# Nanobody design against SdhE

The target was the FAD assembly factor SdhE from Bacillota.

Target sequence: MNQENTSFEKQKKLIARRNALKLFFVRFPDEDPIFLENLSTKQYEELFDLLLLGKNLEEIKKAILDIA

Starting nanobody (VHH), numbered sequentially along the chain: EVQLLESGGGLVQPGGSLRLSCAASGFTLEDYTMYWVRQAPGKGPEWVSTIFDGDGLTYYADSVKGRFTISRDNSKNTLYLQMNSLRAEDTAVYYCAKGDGGATSIADLYRGQGTLVTVSS

Structure prediction before any mutation:
């Protein structure tokens, strides 16, 4: 297993998470983050896109949870 | 065996401060997202604060933002909640809770026995 690829993938996930959570709490400051705890990089990136599109919380939860 | 032991609760006047501690054993605290959750008498569990695994990003419910601070000391495997400017509505049993990536409700997280905070004149 290439350790550089593993470190790169971990860093990519942390960046995607940070970006998505920052925007999430701007829009929904009183929501607990339980459903956002351990998403994949793709799910965090999708979350970010859904937030930018102005989707409401129920639509976001459905889309993110249905990916699994 | 995973254990969480909350402490530091007590009786305090409005405007006062308390620091809660949560000693974790059986797992490395910084590897998991950690939560403070409180439950007032007759109410369901309420999310208070979160510190994410790894980089330690923190988030707070609006009702406590600016008054409470979540932190951790990884060398002691201990989570903290500094509570300032306490109000009567902060009266509750406070629990630290461990994320596991599978829960869909804060009520379902593993948590300790809790520590009682009473804010009363």

Every structure and outcome here was predicted by computer, and none was measured at the bench.

## CDR1, CDR3 and the CDR2 patch

The first variant applied T33H+L109W to the starting design, which served as the template, and its predicted binding was weaker. In the template, Thr33 of CDR1 rested against the target's Glu37, and Leu109 of CDR3 against the target's Ile34. Both edits introduced larger rings, which may have crowded these sites, but the variant could not be placed reliably enough to tell.

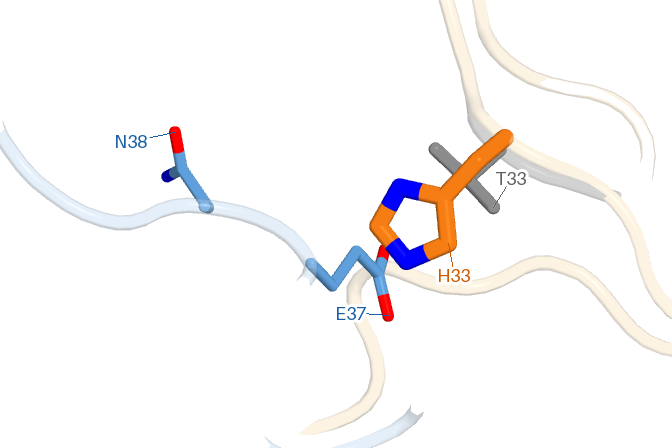
T33H overlaid on the template's pose, with the old side chain in gray, the new one in orange and target Glu37 and Asn38 in blue. Each close-up shows one of several predicted models, with close polar atoms joined by dashes; the description keeps to bonds found in a majority of the models.

D55A+Y59F, both in CDR2, also weakened predicted binding. Asp55 had formed salt bridges with target Arg17 and Arg18, while Tyr59 lay against target Leu21 and Phe25. Alanine removed the negative charge, and phenylalanine kept the ring without its hydroxyl. The lost charge seemed the likelier cause, although the variant's position was uncertain and neither edit was tried alone.

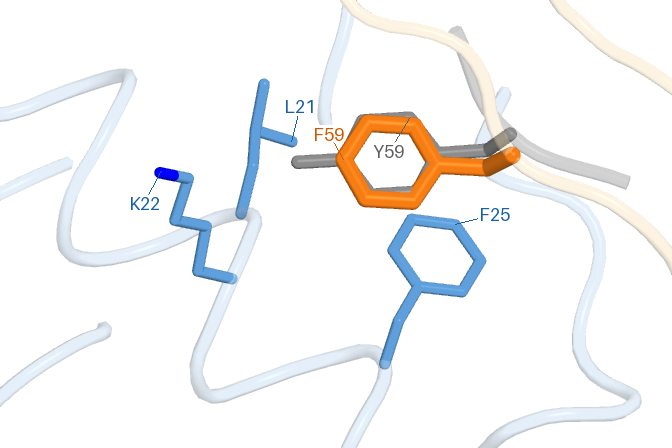
Y59F beside target Leu21, Lys22 and Phe25.

With T33Y+L109M, predicted binding was much weaker. The compact threonine next to target Glu37 became a bulky aromatic, and the branched leucine on target Ile34 became a flexible methionine. No dependable complex emerged. A ring at binder position 33 had now accompanied a loss twice, suggesting limited room there, though position 109 had changed both times too.

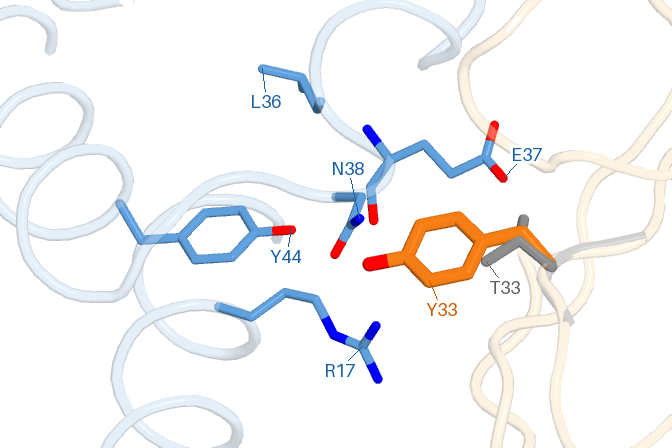
T33Y overlaid on the template's pose near target Leu36, Glu37, Asn38 and Tyr44.

The CDR2 pair F52L+D53S made predicted binding much weaker. Phe52 had sat among the target's Arg17, Leu21 and Pro33, and Asp53 had held that arginine through a salt bridge and a backbone hydrogen bond. Leucine offers less flat surface than phenylalanine, and serine has no charge. Either loss could have mattered, but the new contacts could not be established.

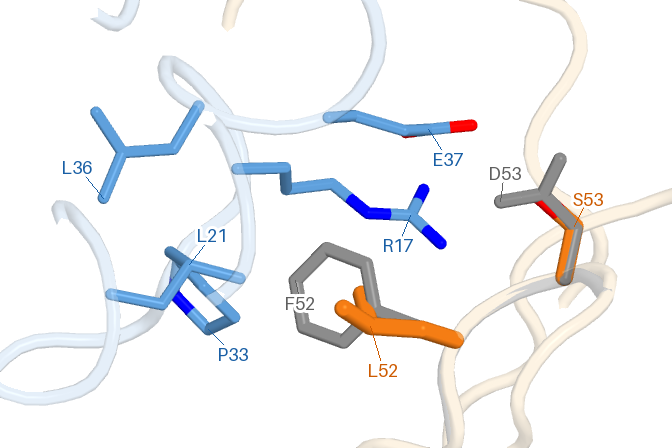
F52L+D53S overlaid on the template's pose near target Arg17, Leu21 and Pro33.

D53Y+T58I, again in CDR2, gave much stronger predicted binding. Tyr53 gave up the salt bridge to target Arg17 but kept the backbone hydrogen bond and lay against the arginine. It also reached target Asn38, touching it and forming a hydrogen bond. An aromatic ring with a polar tip plausibly suited the span between these residues.

Binder position 58 had no consistent target contact as either threonine or isoleucine, so Tyr53 was the likelier contributor, although an indirect effect of Ile58 remained possible. Elsewhere, binder Tyr35 and Asp62 stopped resting against target Pro33 and Asp30, respectively. This variant became the template, carrying both edits forward.

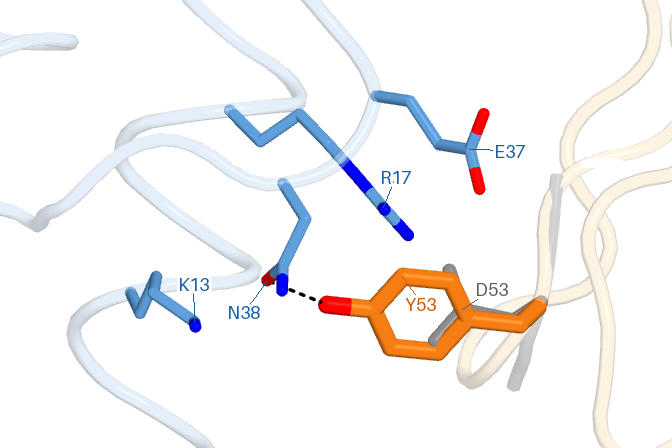
D53Y among target Lys13, Arg17, Glu37 and Asn38.

On the new template, F52Y+Y53D left predicted binding much weaker. Asp53 recovered its salt bridge with target Arg17 but no longer reached Asn38. Tyr52 stayed against target Arg17 and Leu21, while both it and binder Thr50 lost contact with target Pro33. The added hydroxyl may have disturbed this largely nonpolar spot, but its effect could not be separated from the reversal at position 53.

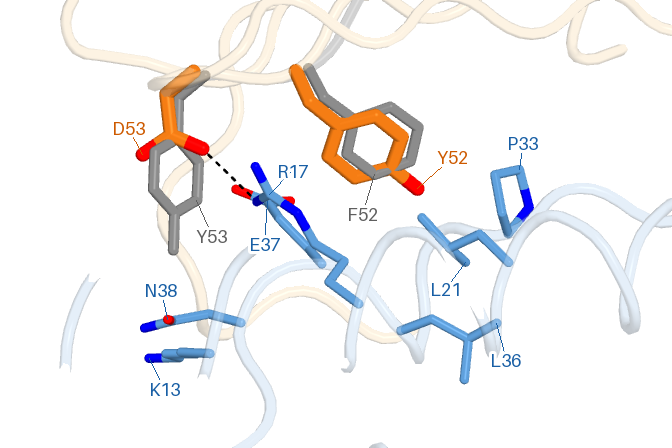
F52Y+Y53D with target Arg17, Leu21, Pro33 and Asn38.

## Around target Asp32, Ile34 and Glu37

Predicted binding was essentially unchanged by Y35F+I106V. In CDR1, Phe35 still lay against target Ile34 but lacked the tyrosine's hydrogen bond to target Glu37. In CDR3, the shorter Val106 preserved the contact with target Asp32, and Asp100 came near the like charge of target Glu37. The Tyr35 hydroxyl therefore appeared dispensable, at least in this pairing. Neither edit was kept.

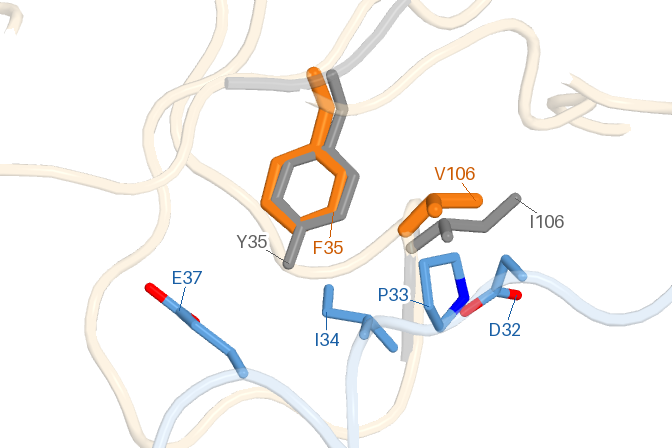
Y35F+I106V with target Asp32, Pro33, Ile34 and Glu37.

Y35A+L109P produced much weaker predicted binding. Binder Tyr35 and Leu109 had both touched target Ile34. Alanine removed the ring, and proline both shortened the side chain and constrained the CDR3 backbone. The variant had no trustworthy placement, so poorer cover for the hydrophobic Ile34 was only a plausible explanation.

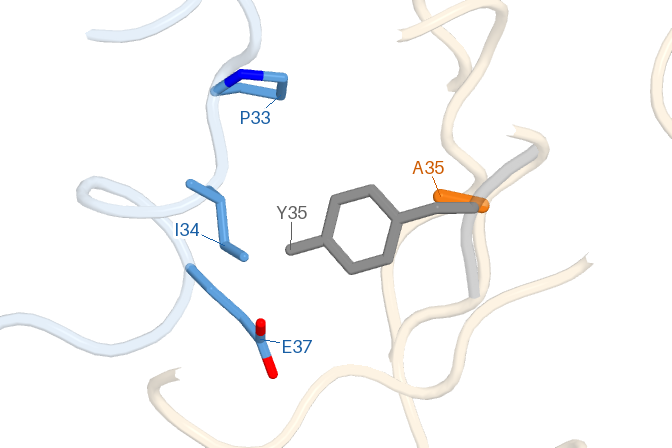
Y35A overlaid on the template's pose near target Pro33, Ile34 and Glu37.

For Y35R+G99E, predicted binding was weaker. Arg35 retained contact with target Ile34 and formed salt bridges with target Asp32 and Glu37. However, Glu99 in CDR3 put a negative charge near Glu37, which the glycine had only grazed. Binder Trp47, Thr50 and Phe52 also all lost contact with target Pro33. Repulsion and looser nonpolar contact may together have outweighed the new salt bridges.

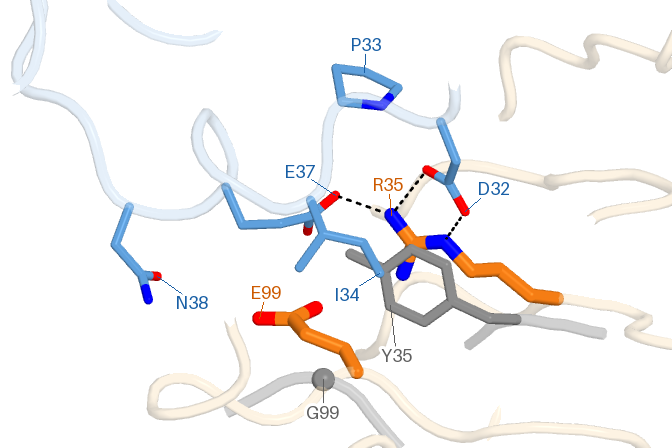
Y35R+G99E with target Asp32, Pro33, Ile34 and Glu37.

## The CDR3 loop and its neighbours

D100R+S105D, both in CDR3, weakened predicted binding sharply. Arg100 made a backbone hydrogen bond to target Glu37, which Asp100 had only brushed, but the opposite charges formed no salt bridge. Position 105 stayed at the fringe of target Ile34, and binder Tyr53 ceased to rest against target Asn38. These modest contact changes did not explain so large a loss.

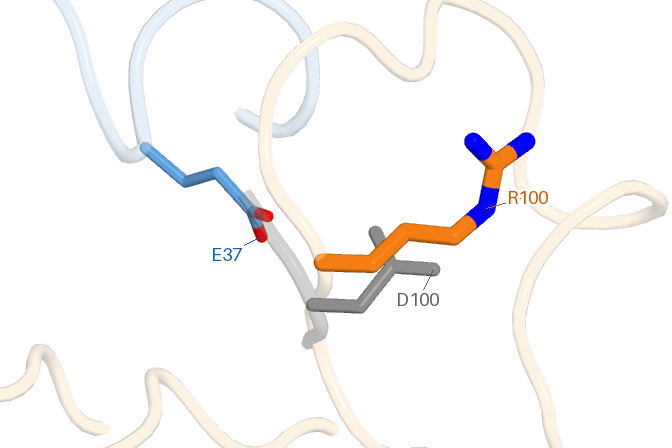
D100R beside target Glu37.

Much weaker predicted binding also followed F52I+G101S. Isoleucine replaced the CDR2 ring that had lain among target Arg17, Leu21 and Pro33. Serine added a side chain where Gly101 of CDR3 had made a backbone hydrogen bond to target Glu37. The modelled complex was too uncertain to interpret, but the result matched the earlier leucine variant in suggesting that position 52 suited phenylalanine's shape.

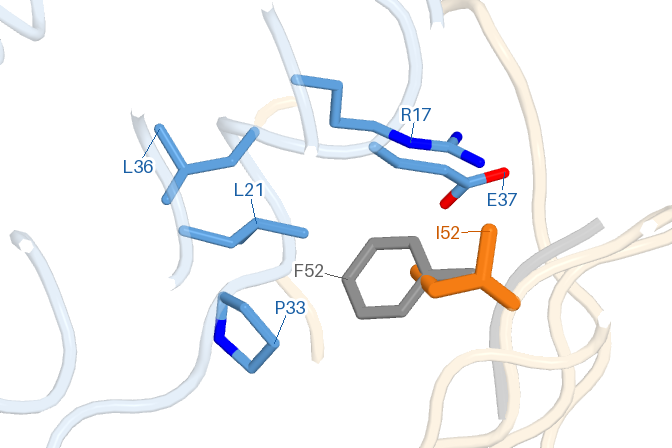
F52I overlaid on the template's pose near target Arg17, Leu21 and Pro33.

The adjacent CDR3 edits G102D+A103S strengthened predicted binding. Ala103 had only skimmed target Ile34 and Phe35, whereas Ser103 settled against Ile34. Position 102 made no lasting target contact before or after. In CDR2, Tyr53 gained a hydrogen bond to target Lys13. A small shift in loop shape may have improved the overall seating, though neither edit could be credited alone. Both were carried into the template.

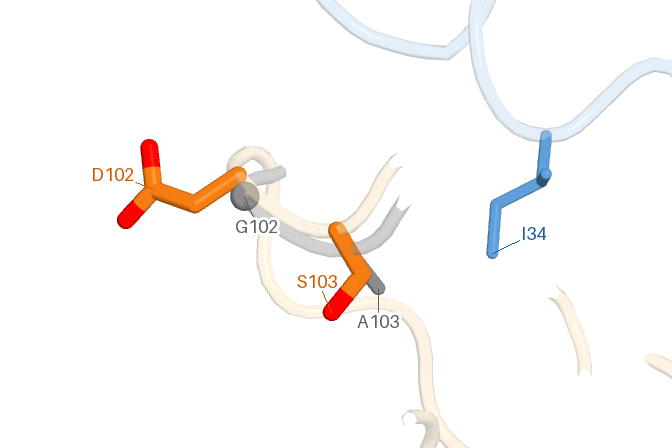
G102D+A103S near target Ile34.

In CDR1, T33I+Y35W resulted in much weaker predicted binding. The local contacts survived: Ile33 touched target Glu37, and Trp35 kept both the Ile34 contact and the Glu37 hydrogen bond while also reaching target Pro33. Binder Tyr53, however, lost its hydrogen bonds to target Lys13 and Asn38 and its contact with Glu37, while binder Asp100 approached that glutamate's like charge. The extra bulk may have shifted the nanobody at the expense of CDR2.

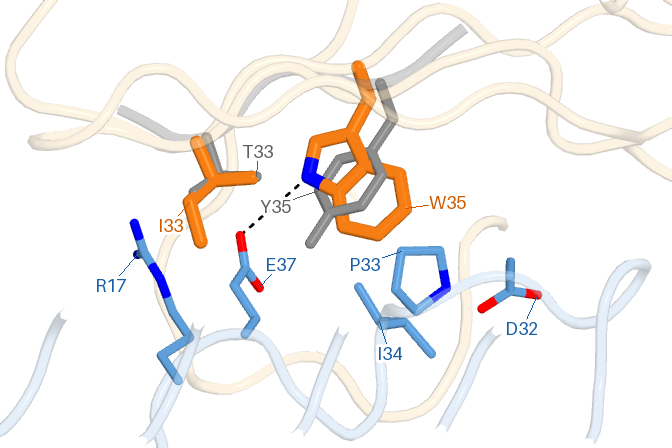
T33I+Y35W with target Pro33, Ile34 and Glu37.

Predicted binding was much weaker for T33R+T104F as well. Binder Thr33 had touched target Glu37, and Thr104 in CDR3 had touched target Leu65. Arginine near an acid and phenylalanine near a leucine are reasonable chemical matches, yet no convincing arrangement of the complex was found. Both are much larger than threonine and may not have fitted.

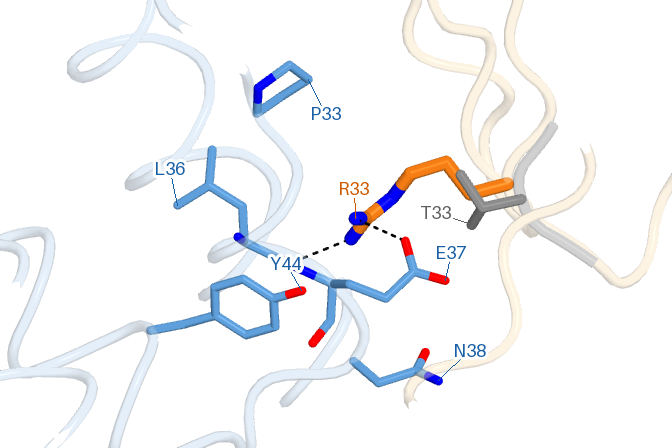
T33R among target Pro33, Leu36, Glu37, Asn38 and Tyr44.

## Around target Arg17, Arg18 and Glu37

Y53D+L57A in CDR2 greatly weakened predicted binding. In the template, Tyr53 formed hydrogen bonds with target Lys13 and Asn38 and lay against Glu37 and Asn38, while Leu57 leaned on target Arg18. Both replacements were shorter and probably covered less of the target, although the variant's placement was too doubtful to confirm this.

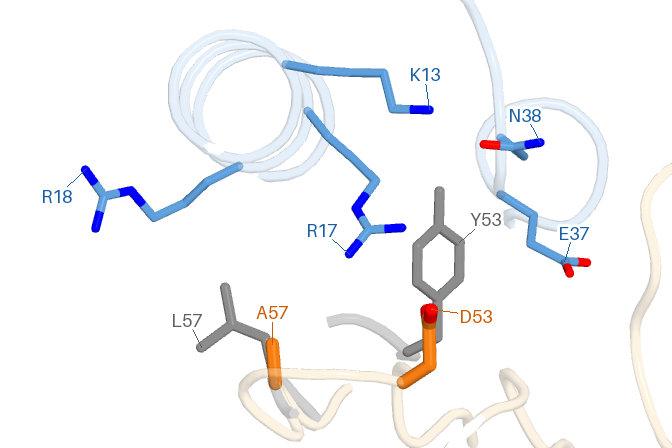
Y53D+L57A overlaid on the template's pose near target Lys13, Arg17, Arg18 and Asn38.

With Y53D+G56D, predicted binding was again much weaker. Asp53 kept the backbone hydrogen bond to target Arg17 and restored the salt bridge, but lost the tyrosine's contacts with target Lys13, Glu37 and Asn38. CDR2 position 56 had no persistent target contact in either form. Every return to Asp53 had accompanied a large loss, which supported a preference for tyrosine, though each came with a second edit.

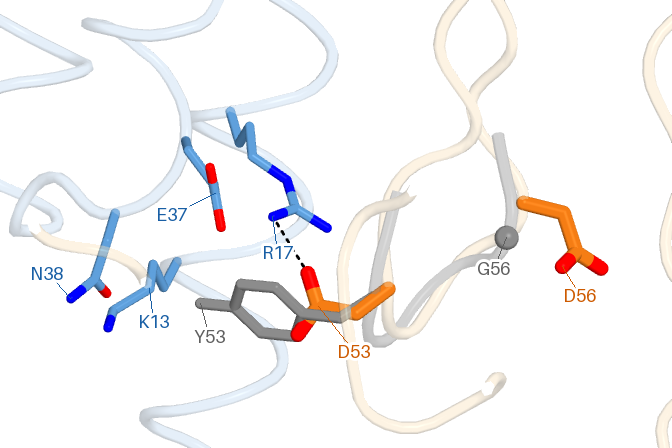
Y53D+G56D with target Lys13, Arg17, Glu37 and Asn38.

The CDR3 variant G101E+L109N had much weaker predicted binding. Glutamate introduced a negative side chain where Gly101 had made its backbone hydrogen bond to target Glu37, and asparagine put a polar amide where Leu109 had met target Ile34. Repulsion and lost hydrophobic contact were both plausible, but there was no reliable structure to distinguish them.

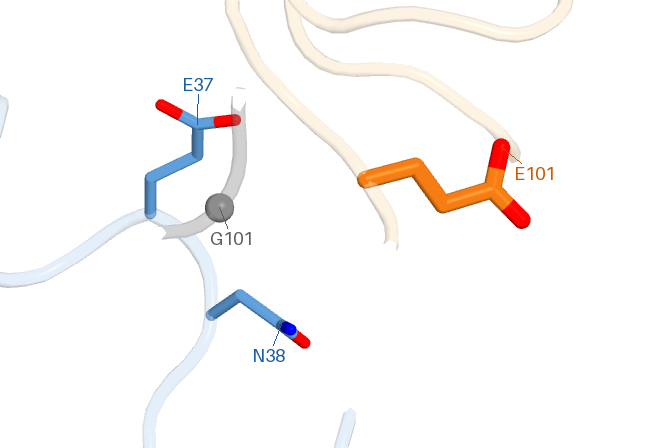
G101E overlaid on the template's pose near target Glu37 and Asn38.

## The whole interface

The best design carried D53Y+T58I+G102D+A103S. Its predicted binding was much stronger than the starting nanobody's, and its interface was modelled with moderate confidence.

Final sequence: EVQLLESGGGLVQPGGSLRLSCAASGFTLEDYTMYWVRQAPGKGPEWVSTIFYGDGLIYYADSVKGRFTISRDNSKNTLYLQMNSLRAEDTAVYYCAKGDGDSTSIADLYRGQGTLVTVSS

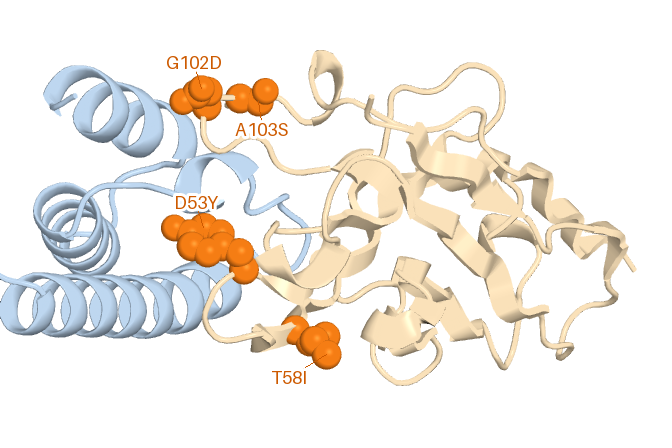
The final complex, with the target in pale blue, the binder in pale orange and the side chains changed from the start as orange spheres.

The predictions favored an aromatic CDR2. Tyr53 linked target Lys13, Arg17, Glu37 and Asn38, Phe52 lay against target Arg17, Leu21, Pro33 and Glu37, and Tyr59 covered target Leu21 and Phe25. Alongside them, the best design kept acidic Asp55 at target Arg17 and nonpolar Leu57 at target Arg18. Framework Trp47 and Asp62 met the target's Pro29 to Pro33 loop but were never edited.

Around target Ile34 and Glu37, the predictions favored a compact Thr33, tyrosine or phenylalanine at 35, Gly101 and a hydrophobic Leu109. Asp102 and Ser103 were favored as a pair, Thr104 stayed against target Leu65, and binder position 106 tolerated isoleucine or valine.

Because edits always came in pairs, these preferences remained inferences. The changes to avoid, on the predicted evidence, were extra bulk at binder position 33, replacement of Phe52, a return to aspartate at 53, new acids at 99 or 101 beside target Glu37, and loss of nonpolar cover over target Ile34.